The target is the ETS-related transcription factor Elf-5-like, from Gnathostomata.

Target sequence: TSPTAVTHSIADDDSNCLKTSGVRSQDCPSHSRTSLQSSHLWEFVRDLLLSPEENCGILEWEDREQGIFRVVKSEALAKMWGQRKKNDRMTYEKLSRALRYYYKTGILERVDRRLVYKFGKNAHGWQEDKL

Starting binder: QELSSEERAEARRLFAKFFSKLENGDADDGDIREFESLLSSNTAKLFLQFLASELAGSDDDDDDDDDDD

The two are predicted to dock like this:
């Protein structure tokens, strides 16, 4: 006889942020084809960082003044980029390889932290003054 | 002298081939080896400068505004 199974299970309750009235965000446009073949990967990343309504939390600035950003949803980024390039086999592994080659050209600078990158001296337009 | 017209044409061809494939997820080891052979040459810095310009100004509609009214 061992019915010592305790019937209390502790459910994780994340007390969500309170329901604020008057604000609702519903604009997550899946705009998969704005400019065919006219943008390089780094420009796509830059534009997502500058357009939070299209970003959907995929990328975040870590230090905007220094151009340091973090990839939060790495596979979502790869999927979005792959859809744009008509490559449904795109993975973040392949995308990050391309980002690492940007170190050679000065488009990106190396940051010794996982999923963190920095725009380099040859990247333009990321310092947008949209205050 | 920075790049000859032949060097620019070669860099542009390799850039289009390599970085297009790399960004699309299609670059293989041969593509990478070919590009890295270019980077091992004496003109690697010139090629890198050219490639950086191509990547940064992919819109390449920089009207050279030497005209001024």
């Amino acid at each position: 006889t061992s019915p010592t199974a305790v019937t209390h299970s502790i459910a994780d309750d994340d007390s969500n942020c309170l329901k604020t009235s008057g604000v609702r965000s519903q604009d997550c446009p899946s705009h998969s084809r704005t400019s065919l073949q006219s943008s390089h990967l780094w420009e796509f990343v830059r534009d997502l960082l500058l357009s939070p309504e299209e970003n959907c939390g995929i990328l975040e600035w870590e230090d905007r003044e220094q151009g340091i950003f973090r990839v939060v949803k790495s596979e979502a980024l790869a999927k979005m980029w792959g859809q744009r390039k008509k490559n449904d086999r795109m993975t973040y592994e392949k995308l990050s390889r391309a980002l690492r080659y940007y170190y050679k050209t000065g488009i990106l600078e190396r940051v010794d932290r996982r999923l963190v990158y920095k725009f380099g001296k040859n990247a333009h337009g990321w310092q947008e003054d949209k205050l | 002298q920075e790049l000859s017209s032949e060097e620019r044409a070669e860099a542009r061809r390799l850039f289009a081939k390599f970085f297009s494939k790399l960004e699309n997820g299609d670059a293989d080891d041969g593509d990478i080896r070919e590009f890295e052979s270019l980077l091992s040459s004496n003109t690697a810095k010139l090629f890198l400068q050219f490639l950086a310009s191509e990547l940064a100004g992919s819109d390449d509609d920089d009207d050279d505004d030497d005209d001024d009214d």

All structures and binding effects here are model predictions, and experiments might show something different.

Problem: Do Ala52→Leu, Glu54→Tyr and Ala56→Leu, in the starting binder's third helix, compromise binding?

Solution: No, they strengthen predicted binding, and this becomes the working design. Leu52 keeps alanine's contacts with target Thr105 and Asn122 and adds target Ile107, which Leu56 also packs against. Where Glu54 only grazed target His40, Tyr54 rests against it and forms a backbone hydrogen bond. Elsewhere, binder Glu23 gains a hydrogen bond to the backbone of target Leu41, while binder Phe15 and Leu55 lose some packing. Larger side chains probably fill the interface better, though no single mutation can take the credit.

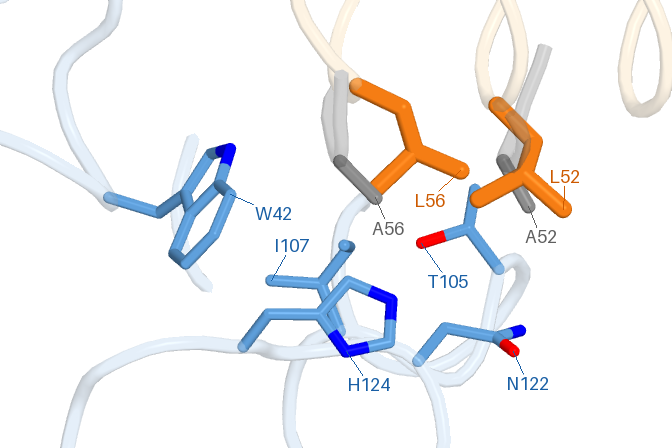
Ala52→Leu and Ala56→Leu near target Thr105, Ile107 and Asn122, with old side chains gray, new ones orange and target residues blue. Here and below, any dashes link polar atoms that lie close in one sampled model; a bond that most other predictions lack is treated as absent in the text.

Problem: If the binder carried Phe19→Tyr and Glu23→Ile in its first helix, would binding get stronger?

Solution: No, predicted binding weakens sharply. Phe19 lies against target Tyr101 and Tyr102, and Glu23 hydrogen-bonds to target Tyr102 and the Leu41 backbone. The variant has no reliable placement, perhaps because isoleucine cannot make those bonds or because the new hydroxyl disturbs the aromatic packing.

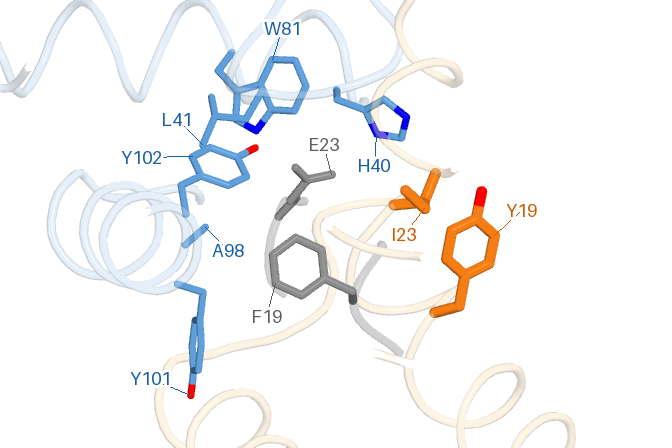
Phe19→Tyr and Glu23→Ile, overlaid on the earlier pose near target Leu41, Tyr101 and Tyr102.

Problem: Is Leu22→Phe with Leu55→Tyr an upgrade over the working design?

Solution: No, it is a large predicted downgrade. Leu22 in the first helix touches target Tyr101, while Leu55 in the third nestles among target His40, Trp42 and Tyr102. The variant's binding position is uncertain, but either ring may be too bulky for a space that suits leucine.

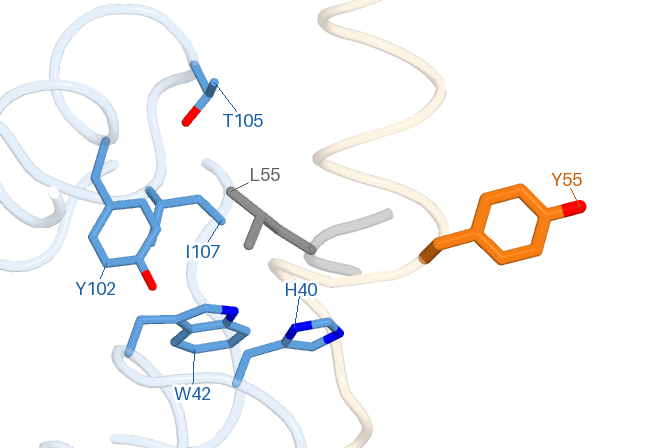
Leu55→Tyr, overlaid on the earlier pose near target His40, Trp42 and Tyr102.

Problem: Should you expect Glu23→Ser and Asn24→Gln to leave binding intact, or change it?

Solution: They change predicted binding much for the worse, leaving no convincing complex. Serine is probably too short to reproduce the hydrogen bonds of Glu23. Asn24, which ends the first helix, lies against target Lys85 and has a backbone hydrogen bond with target Asn87; a longer glutamine might fit poorly there.

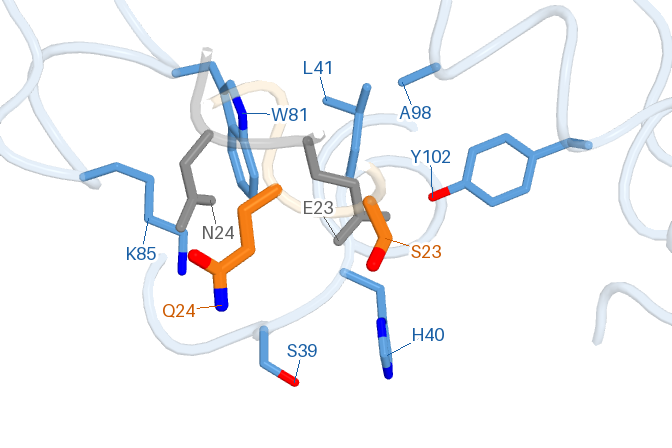
Glu23→Ser and Asn24→Gln near target Leu41, Trp81, Lys85 and Tyr102.

Problem: If you tried Leu51→Phe and Tyr54→Phe in the third helix, what would you anticipate?

Solution: Essentially no change is predicted, so neither is kept. Phe51 adds target Tyr101 and Tyr102 to leucine's contact with target Thr105, and binder Leu55 replaces Leu52 against that threonine. The extra contacts bring no evident gain. Phe54 keeps both interactions with target His40, suggesting that they do not need tyrosine's hydroxyl.

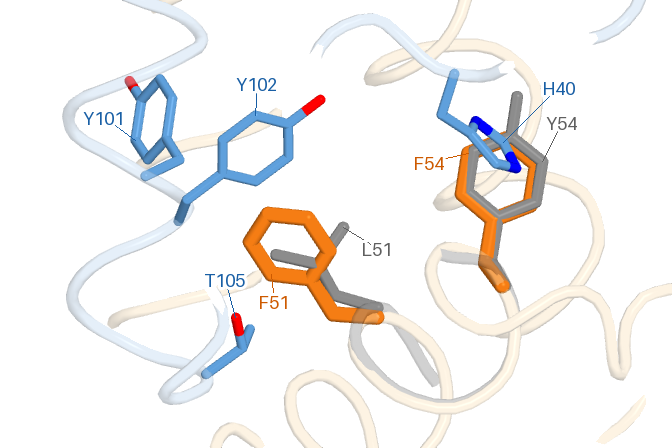
Leu51→Phe and Tyr54→Phe near target His40, Tyr101, Tyr102 and Thr105.

Problem: Do Asn24→Tyr, Gly25→Asp and Glu36→Ile compromise binding?

Solution: Yes, severely, in a prediction that finds no dependable pose. Gly25, in the loop after the first helix, has a backbone hydrogen bond with target Lys94, and Glu36 in the second helix hydrogen-bonds to target Tyr101. Isoleucine cannot supply the latter bond. Losing glycine's flexibility or adding bulk at binder position 24 could also distort the turn.

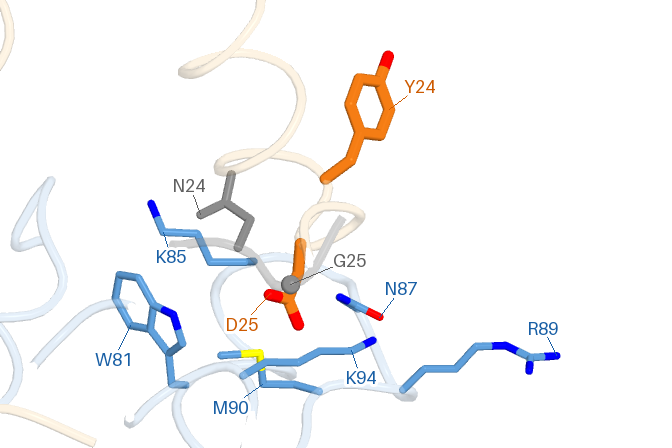
Asn24→Tyr and Gly25→Asp, overlaid on the earlier pose near target Lys85, Asn87 and Lys94.

Problem: Would the binder hold the target more tightly with Leu22→Trp and Leu51→Met?

Solution: No, its predicted grip is far weaker. The leucines touch target Tyr101 and Thr105 respectively, and the variant cannot be placed with confidence. Since binder position 51 has already tolerated phenylalanine, crowding by tryptophan is the likelier cause.

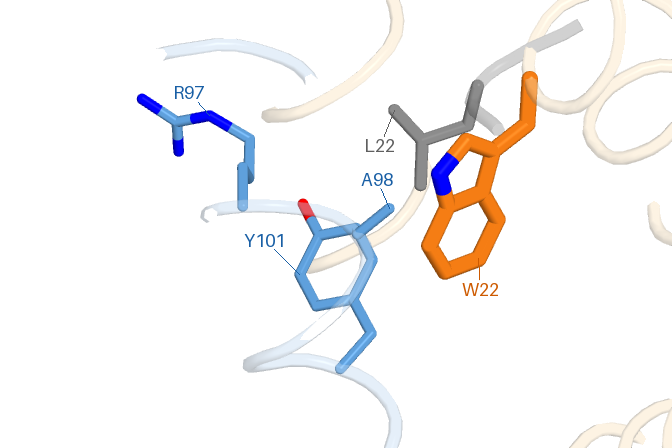
Leu22→Trp near target Arg97, Ala98 and Tyr101.

Problem: Is Glu23→Tyr with Asn24→Gln an upgrade?

Solution: No, it is a steep computed downgrade, with no trustworthy pose. Tyrosine probably cannot mimic the carboxylate that bridges target Leu41 and Tyr102. Every replacement of binder Glu23 has fared badly, although always alongside another mutation.

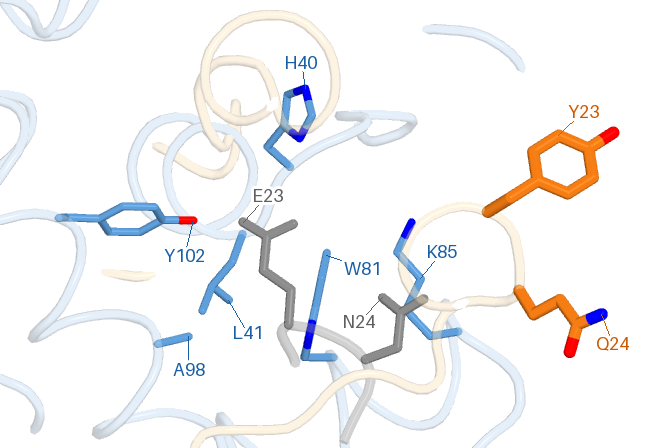
Glu23→Tyr and Asn24→Gln, overlaid on the earlier pose near target Leu41, Lys85 and Tyr102.

Problem: Will Leu22→Ile and Leu48→Ile leave binding as it is, or change it?

Solution: They change predicted binding for the better, and both join the working design. Ile22 keeps target Tyr101 and regains a contact with target Ala98 that the starting binder had. Ile48, in the third helix, meets target Lys104 just as leucine did. The gain may come from shape, since isoleucine branches differently without adding bulk.

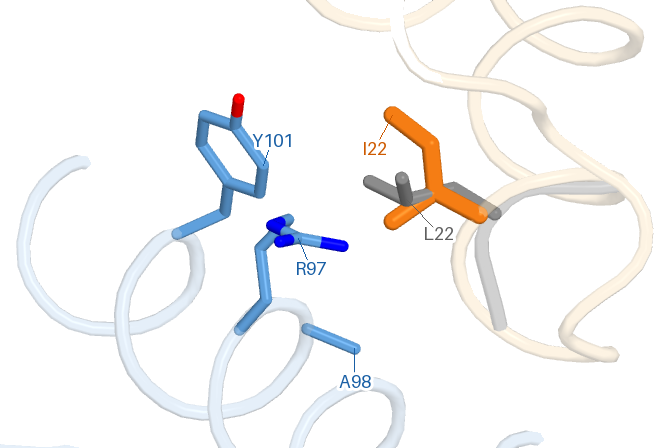
Leu22→Ile near target Arg97, Ala98 and Tyr101.

Problem: What would you anticipate from Phe18→Arg, Asn24→Ala and Glu36→Asp?

Solution: An improvement is predicted, and all three are carried forward. Neither residue at position 18, in the binder's first helix, touches the target steadily in this round. Ala24 retains the packing with target Lys85 and the backbone bond with target Asn87, so asparagine's amide seems dispensable. The shorter Asp36 still touches and hydrogen-bonds to target Tyr101. These unchanged contacts do not explain the gain.

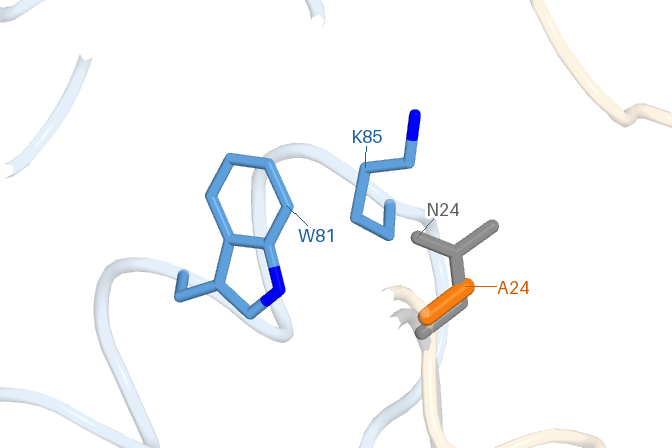
Asn24→Ala near target Trp81 and Lys85, with the old binder overlaid on the new pose.

Problem: Do Ile32→Tyr and Ser40→Arg, in the second helix, compromise binding?

Solution: No, they strengthen modelled binding and enter the working design. Ile32 touches only target Arg97, whereas Tyr32 also reaches target Tyr101. A flat ring suits both arginine and aromatic neighbors, which may explain the benefit. Binder Arg40, like the serine, makes no lasting contact, though it could contribute indirectly.

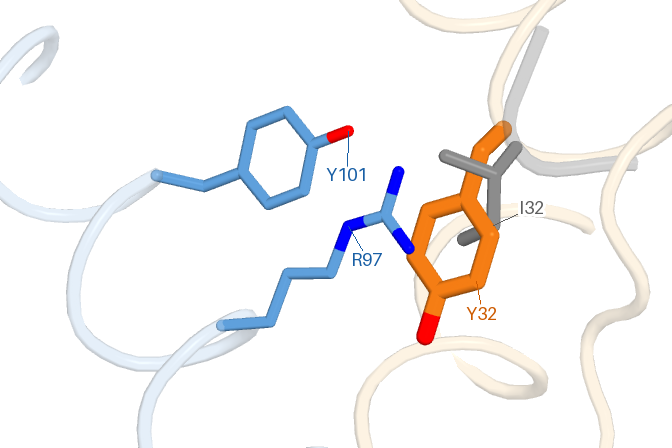
Ile32→Tyr near target Arg97 and Tyr101.

Problem: If the binder carried Glu2→Ala, Ser37→Ala and Asp59→Glu, would binding get stronger?

Solution: No, predicted binding stays about the same, and the working design stands. The pose shifts, but binder loop positions 2 and 59 and second-helix position 37 have no stable contact with the target before or after.

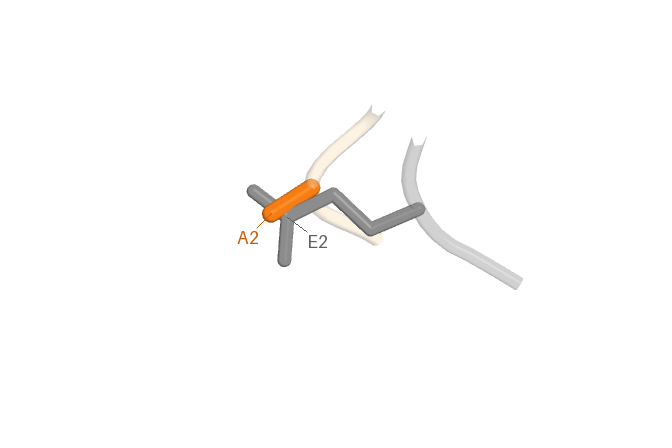
Glu2→Ala, with no target residue close enough to draw.

Problem: Are Ile22→Trp, Leu39→Trp and Leu56→Ser an upgrade over the working design?

Solution: No, they are a major predicted downgrade, with no credible docking position. Ile22 fits against target Ala98 and Tyr101, and Leu39 in the second helix against target Tyr101 and Lys104, so two tryptophans may overcrowd this patch. Leu56 now only brushes the target, making its loss a less obvious cause.

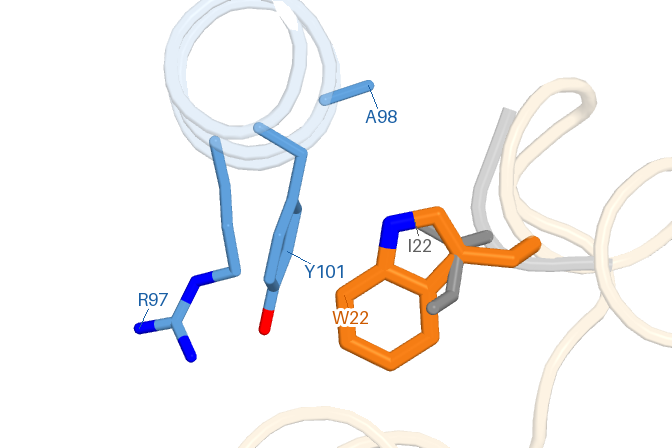
Ile22→Trp near target Arg97, Ala98 and Tyr101.

Problem: Should you expect Glu2→Ala, Ser41→Gly and Asn42→Pro to leave binding intact, or change it?

Solution: They leave predicted binding intact and are not adopted. None of these loop residues, old or new, consistently meets the target, which may be why even glycine and proline are tolerated.

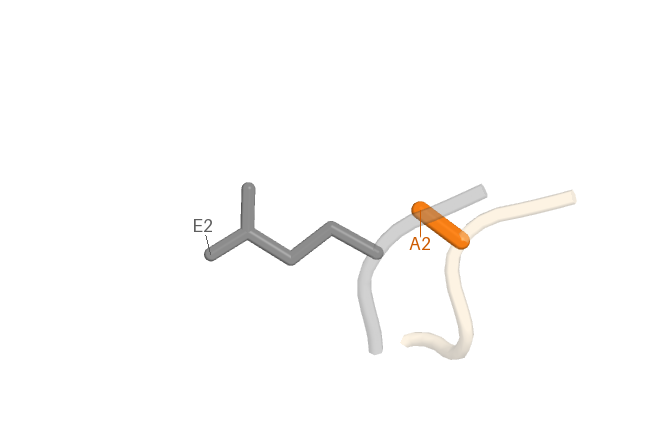
Glu2→Ala, with no target residue nearby.

Problem: If you tried Ser41→Gly and Thr43→His, what outcome would you anticipate?

Solution: Essentially no change is computed, so the working design stays. Both lie in the loop between the binder's second and third helices, and neither position engages the target steadily in either version.

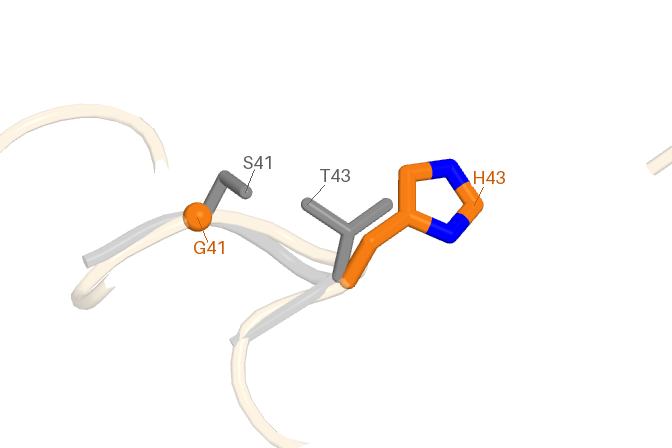
Ser41→Gly and Thr43→His, with no target residue within drawing range.

Problem: Do Tyr32→Pro and Asp36→Val compromise binding?

Solution: Yes, predicted binding suffers greatly, and no reliable pose emerges. Proline removes the ring that lies against target Arg97 and Tyr101 and may disrupt the second helix. Valine cannot replace aspartate's hydrogen bond to target Tyr101. Either could be responsible.

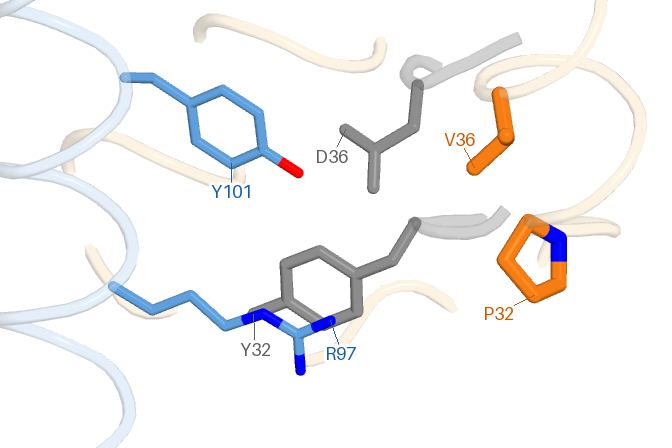
Tyr32→Pro and Asp36→Val, overlaid on the earlier pose near target Arg97 and Tyr101.

The best design is the working design from round eleven, with a confidently modelled interface and far better predicted binding than the start. It carries Phe18→Arg, Leu22→Ile, Asn24→Ala, Ile32→Tyr, Glu36→Asp, Ser40→Arg, Leu48→Ile, Ala52→Leu, Glu54→Tyr and Ala56→Leu.

Final binder: QELSSEERAEARRLFAKRFSKIEAGDADDGDYREFDSLLRSNTAKLFIQFLLSYLLGSDDDDDDDDDDD

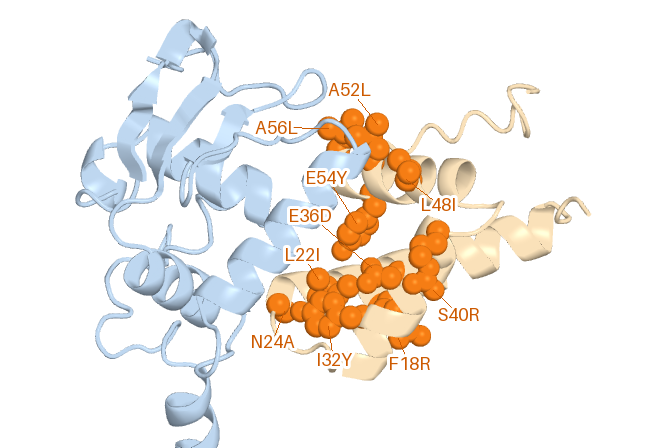
The final complex, with the target pale blue, the binder pale orange and side chains that differ from the start as orange spheres.

The predictions favor a binder that surrounds target Tyr101. It does so with aromatic rings at binder positions 19, 32 and 35, medium-sized aliphatic side chains at 22 and 39, and a hydrogen-bonding carboxylate at 36. Binder Glu23 appears to be a polar anchor, bonding to target His40, Tyr102 and the Leu41 backbone. Beside it, a small residue at binder position 24 and glycine at 25 suit the turn that makes backbone bonds with target Asn87 and Lys94.

Along the binder's third helix, the predictions favor hydrophobic side chains at 48, 51 and 52 against target Lys104, Thr105 and Ile107. An aromatic ring at binder position 54 suits target His40, and leucine at 55 fits among target His40, Trp42 and Tyr102.

The predictions disfavor designs with large rings at binder positions 22, 24, 39 or 55, replacements for Glu23 or Gly25, a nonpolar residue at 36, or proline at 32, although each warning comes from combined mutations. Changes near the binder's ends or in its loop from 41 to 43 offer little predicted benefit.